# A nanobody against a cold shock family protein

An arginine stood out on one strand of the target, a cold shock family protein from Pseudomonadota, in a site that also held a group of aromatic side chains and a loop aspartate. All structures and binding outcomes here were computed, and none was measured experimentally.

Target sequence: MTLGQSASHDYESPLRAAERQGRMAMPNGTVKWFNTTKGYGFIAPEGGGKDVFVHISAVEQAGLTGLSDDQKVTFDLIEGRDGRQMAGNLKPE

Starting nanobody: QVQLVESGGALVQPGGSLRLSCAASGFIENIIFVRWYRQAPGKEREWVAGMFVYDGEKSYEDSVKGRFTISRDDARNTVYLQMNSLKPEDTAVYYCNVETRGGYWGQGTQVTVSS

Co-folded model of the target and the binder:
């Protein structure tokens, strides 16, 4: 995901992160909330567990402009640059 | 156009301390993360510390854990990195990063740890 600009070169896109985890099963989840103005939200994984952070860049990479409350999605768990797990390779169900 | 400017970099002896500052020239809305990165000569830029603004959770790269502290002063629109027990391997240009829907980078401040 380096956008060719310094603002995003150390912020790896969800697509690059998903390559590292492409063999993992894609978890299912339900969007708890997403705020396009703030640029992020959270997904509740199916079967429980900690809510998963999702950045708007991952949503845009999926061809979407945002996510709706209670929307069902599939996603990969990826590790961000700071060790935080987050959603990538999003697909609406 | 908002700019980030780092300051506080200096030459310091091993074991010393420095406090880096990162000031924004204007208001930045909807900040998600604030982070520090560093880049030593001939090496890739690497993440050092970060803070998730939503809940204030801080995180650190293993080699700096316990020595460095990230903090933020919302009133002054400034991010800090307190660096203690500095080592020669901490020598690098330090960059701040403010992530919103996009992101902002500073131009860097040089930290040199040498006898």

Numbering is sequential along each chain and follows no antibody scheme. Every edit was made in the binder, and each mutant was compared with the parent sequence, meaning the best design at that point.

## CDR1 and the aromatic strands

In I32M+E99R, the old CDR1 isoleucine had rested against target G39, Y40 and F53, and the CDR3 glutamate had hydrogen-bonded to target H55. The mutant showed a large loss in predicted affinity. No reliable pose emerged; a longer side chain at 32 or the reversed charge at 99 may have disturbed the fit.

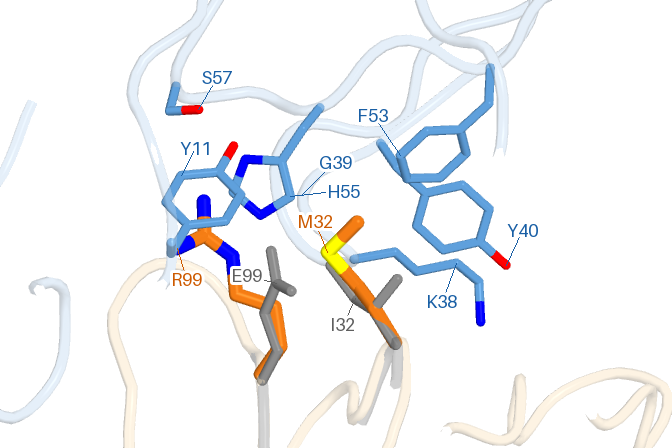
I32M+E99R laid onto the parent pose, with old side chains gray, new ones orange, and target residues including Y40, F53 and H55 blue. Each close-up shows one of several predicted models, with close polar atoms joined by dashes; the text counts only contacts that most of the models share.

F33Y+N97Y changed a CDR1 ring lying against target F53 and R84, and a CDR3 asparagine with no steady contact. Once these edits were in the sequence, predicted affinity was far lower. The binder could not be placed with confidence, perhaps because the added bulk crowded its loops.

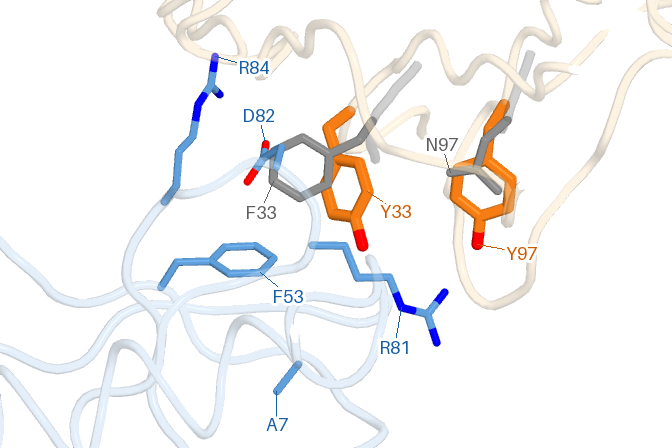
F33Y+N97Y with target F53, R81, D82 and R84.

F33L+S59G replaced the same ring along with a CDR2 serine that grazed target D82. Modelled binding moved sharply downward from the parent sequence. The pose was uncertain. Leucine lacks a flat aromatic face and glycine loosens a backbone, and either could have mattered.

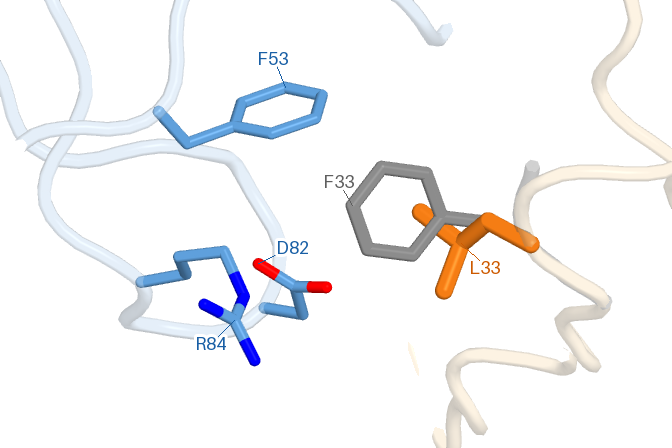
F33L laid onto the parent pose, with target F53, D82 and R84.

I32L+S59A altered the isoleucine on target G39, Y40 and F53 and the serine near target D82. On this prediction, the pair would make binding much weaker. No dependable contacts could be read. Leucine matches isoleucine in size but branches farther from the backbone, so shape may have counted.

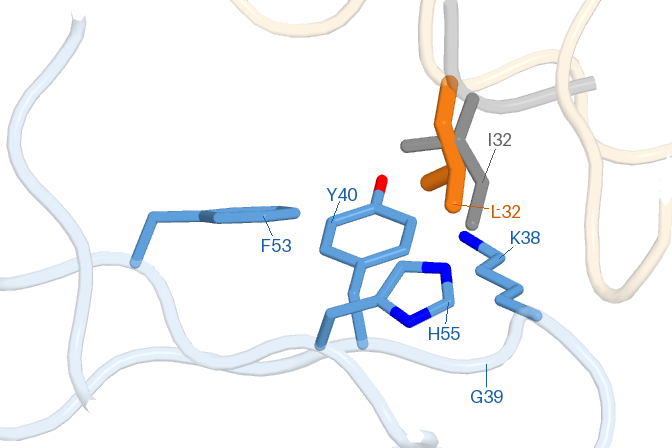
I32L with target G39, Y40, F53 and H55.

F33L+Y54H changed the ring on target F53 and R84 and a CDR2 tyrosine that met target W33, Y40 and F42. Our calculations indicated that the edits strongly disfavored complex formation. The complex had no settled arrangement, possibly because two aromatic contacts were reduced at once.

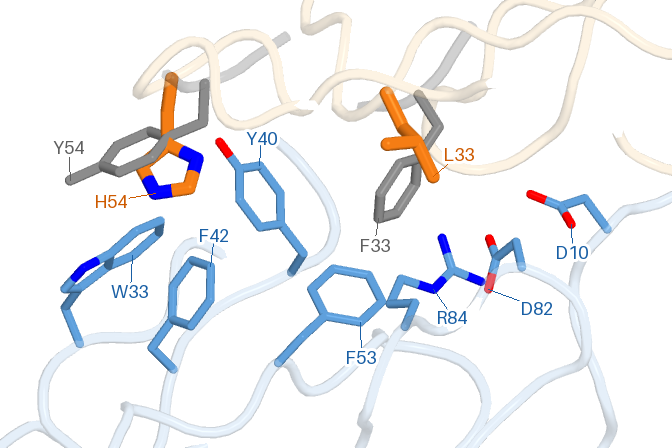
F33L+Y54H with target W33, Y40, F42, F53 and R84.

## CDR3 and the charged residues

F33Y+R101K added a hydroxyl to the ring on target F53 and R84 and replaced a CDR3 arginine. That arginine had hydrogen-bonded to the backbone of target T36, touched G39 and I56, and formed a salt bridge with E60. Judged against the parent sequence, the mutant's predicted hold was firmer, and both edits were carried forward.

Binder K101 kept the arginine's contacts except the bridge, while Y33 lay against target R84 alone. Target R84 left binder F52 and E57, formed a salt bridge with binder E99 and came close to the like charge of binder R35. Binder Y54 lost its packing against target Y40. The new surroundings of R84 may explain the gain, though neither edit was isolated. Since Y33 was acceptable here, N97Y became the likelier cause of the F33Y+N97Y loss.

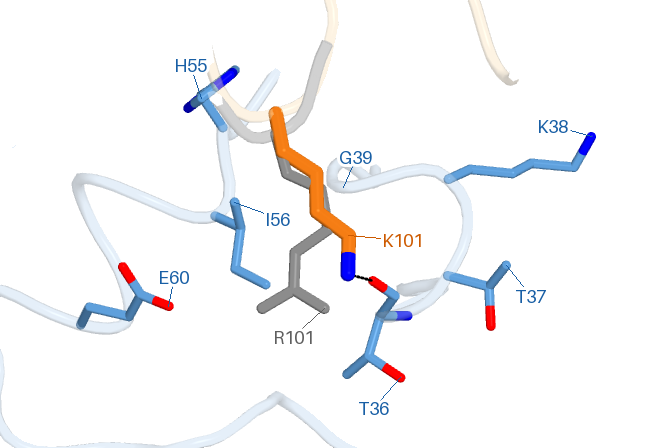
R101K with target T36, G39, I56 and E60.

R35Y+T100K replaced a CDR1 arginine, bridged to target D82 and close to R84, and a CDR3 threonine with a backbone hydrogen bond to target H55. Assessed against the target, the mutant had a large computed loss in affinity. No trustworthy pose was found. Tyrosine cannot supply a positive partner for the aspartate, which is one plausible cause.

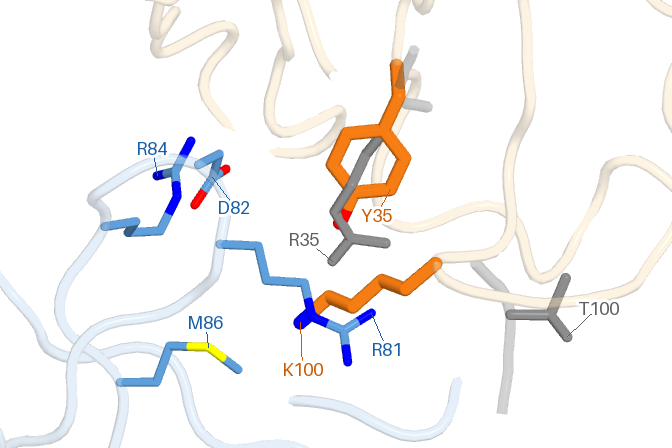
R35Y+T100K with target R81, D82, R84 and M86.

## The patch around target Y40 and F53

In F52P+S59Q, the old CDR2 phenylalanine had covered target Y40, F42 and F53, while the serine had only brushed target D82. With both edits in place, expected affinity was much lower. The binder's placement was unresolved. Proline removes the aromatic ring and constrains the backbone, so it may have cost both packing and loop shape.

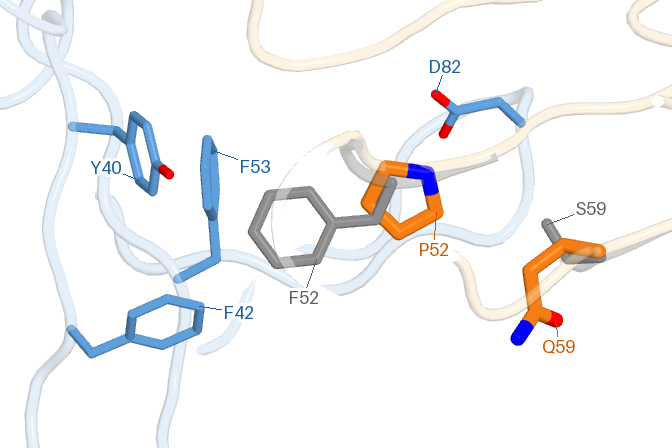
F52P+S59Q laid onto the parent pose, with target Y40, F42, F53 and D82.

I32T+S59N changed the isoleucine, now against target Y40 and F53, and the same serine. Relative to the parent sequence, modelled binding fell steeply. There was no reliable structure to inspect. Threonine keeps isoleucine's branching but is smaller and polar, which may suit two aromatic rings poorly.

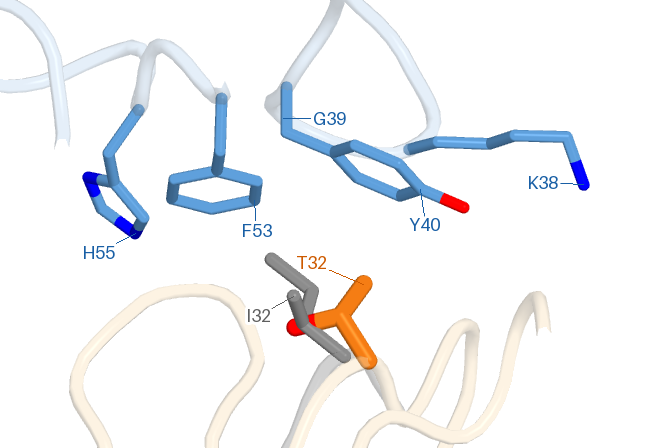
I32T laid onto the parent pose, with target G39, Y40 and F53.

## Around target R84 and H55

Y33E+T100I replaced the tyrosine on target R84 and the threonine whose backbone bonded to target H55. The prediction was that these edits would weaken binding greatly. No convincing pose formed. Glutamate could in principle pair with the arginine, so the result hinted that charge was no substitute for a ring, although T100I may have contributed.

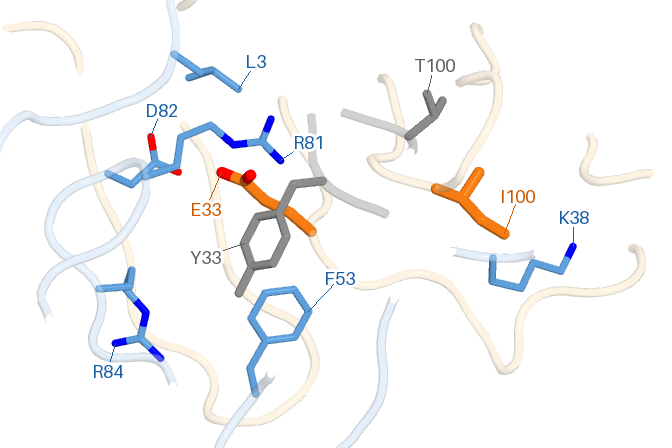
Y33E+T100I with target F53, R81, D82 and R84.

Y33F+E99Q edited two partners of target R84: the tyrosine beside it and the bridging glutamate, which also touched target H55. By our calculations, the pair strongly disfavored complex formation. The binder took a different pose, with F33 against target G80, R81 and M86, and Q99 against target I78. Losing the hydroxyl and the negative charge together may have released the arginine.

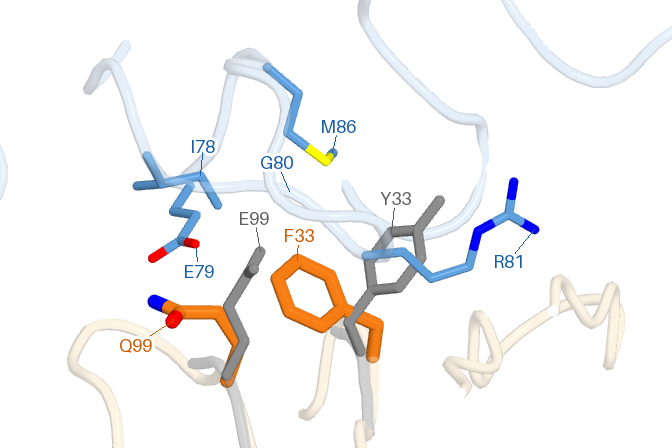
Y33F+E99Q, with the old binder laid onto the new pose near target I78, G80, R81 and M86.

Y33F+Y54L changed the tyrosine on target R84 and the one that now only skimmed target Y40 and F42. Compared with the parent sequence, the modelled hold was far looser. The pose was too uncertain to explain why, though this mutant shared the loss of the Y33 hydroxyl with the previous one.

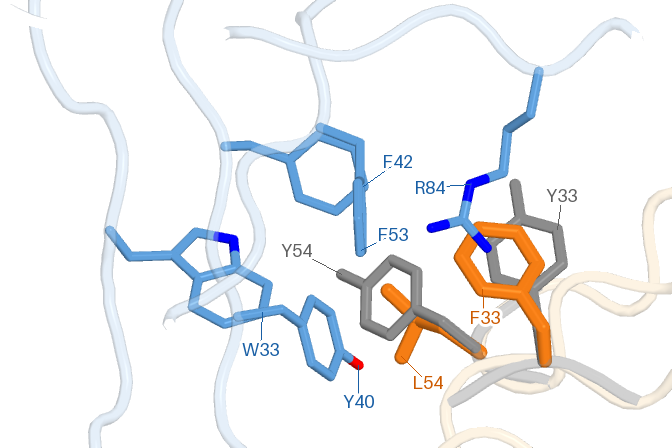
Y33F+Y54L laid onto the parent pose, with target Y40, F42, F53 and R84.

## The rim and the target D82 loop

Y54S+G103E replaced the tyrosine in light contact with target Y40 and F42, and a CDR3 glycine with no steady partner. This mutant showed a gain in predicted affinity and became the parent sequence. The pose shifted, with binder S54 just reaching target Y40 and binder E103 making no lasting contact. These contacts did not explain the gain.

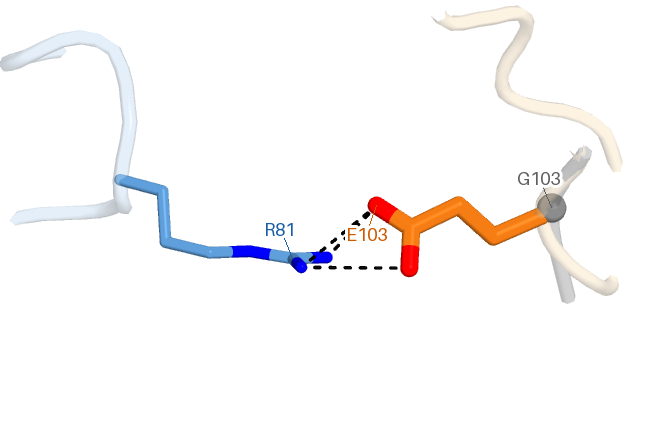
G103E, with the old binder laid onto the new pose and target R81 drawn.

R35K+K58T changed the arginine bridged to target D82 and near R84, plus a CDR2 lysine without a steady contact. Once the edits were in, computed affinity was higher, and both were kept. The pose shifted again. Binder K35 retained the bridge and also packed against target D82, still near target R84, while binder T58 found no regular partner. Binder E99 came close to the like charge of target D82. The smaller lysine may have fitted the aspartate more snugly, but its effect was not separated from that of K58T.

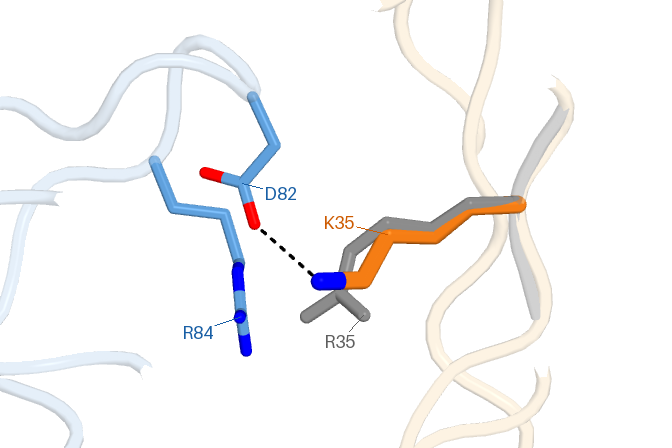
R35K, with the old binder laid onto the new pose beside target D82 and R84.

## The CDR1 and CDR3 contacts

I32L+Y104I altered the isoleucine on target Y40 and F53 and a CDR3 tyrosine with no stable target contact. Per the model, binding moved far downward from the parent sequence. No pose was well supported. Leucine may again have fitted poorly, or binder Y104 may have helped support its own loop.

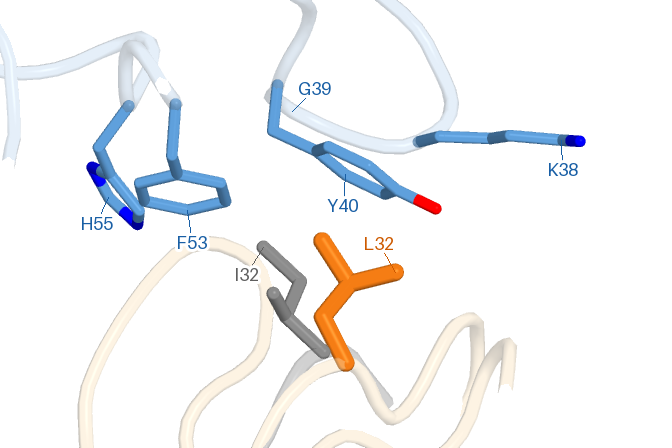
I32L laid onto the parent pose, with target G39, Y40 and F53.

Y33W+T100A enlarged the ring on target R84 and trimmed the threonine bonded through its backbone to target H55. As predicted here, the edits would make binding much weaker. In a different pose, binder W33 only grazed target F42, and binder A100 grazed the target's own W33. Tryptophan may have been too large for the space beside the arginine.

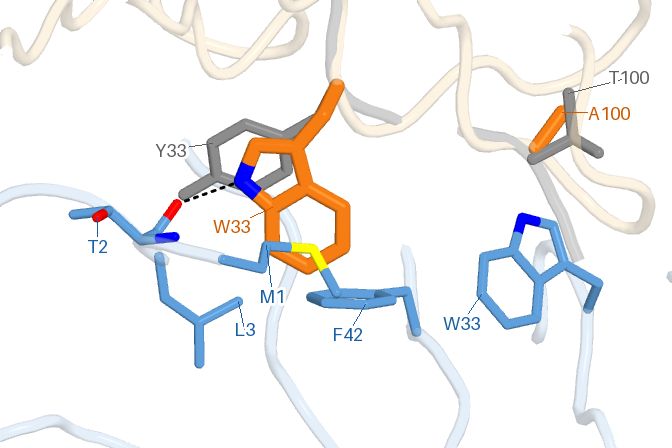
Y33W+T100A, with the old binder laid onto the new pose near target W33 and F42.

I32L+Y33Q changed the CDR1 neighbors that met target Y40 and F53, and target R84, respectively. Our calculations indicated that this pair heavily disfavored the complex. The binder adopted another pose, with L32 against target W33 and F42 and binder Q33 lacking a steady contact. Altering two adjacent packing residues probably removed support for the earlier arrangement.

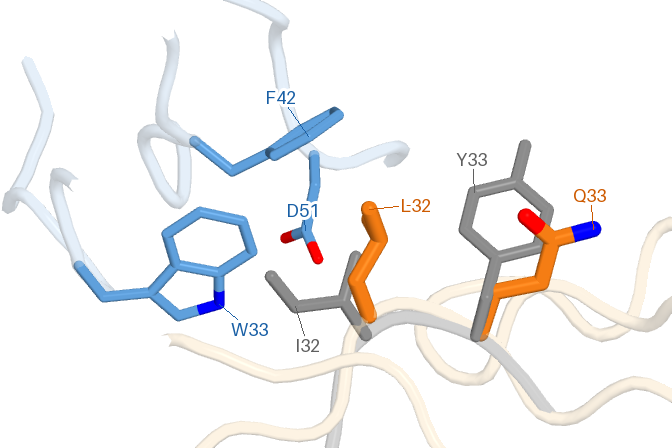
I32L+Y33Q, with the old binder laid onto the new pose near target W33, F42 and D51.

## The whole interface

The best design carried F33Y+R35K+Y54S+K58T+R101K+G103E. Its predicted binding was far better than that of the starting nanobody, and its interface was modelled with confidence.

Final sequence: QVQLVESGGALVQPGGSLRLSCAASGFIENIIYVKWYRQAPGKEREWVAGMFVSDGETSYEDSVKGRFTISRDDARNTVYLQMNSLKPEDTAVYYCNVETKGEYWGQGTQVTVSS

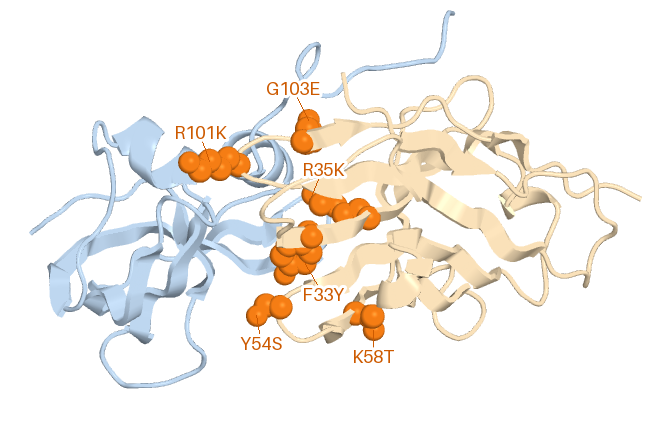
The final complex, with the target pale blue, the binder pale orange and side chains that differ from the start as orange spheres.

The predictions favored hydrophobic cover for the target's aromatic strands, with binder I32 on target Y40 and F53 and binder F52 on target Y40 and F42. For target R84, they favored a tyrosine at binder position 33 and an acid at 99. Target D82 was met by a positive side chain at binder 35, lysine in the best design, while framework W47 lay against target R81 and D82. Binder T100 and K101 supplied hydrogen bonds to target H55 and the T36 backbone, and binder N30 supplied one to the target T37 backbone.

Because edits came in pairs, the preferences at single positions remain inferences. Binder positions 54, 58 and 103 accepted serine, threonine and glutamate, respectively. The predictions favored avoiding methionine, leucine or threonine at 32, a nonaromatic residue or tryptophan at 33, a return to phenylalanine there, proline at 52, and loss of the positive charge at 35 or the negative charge at 99.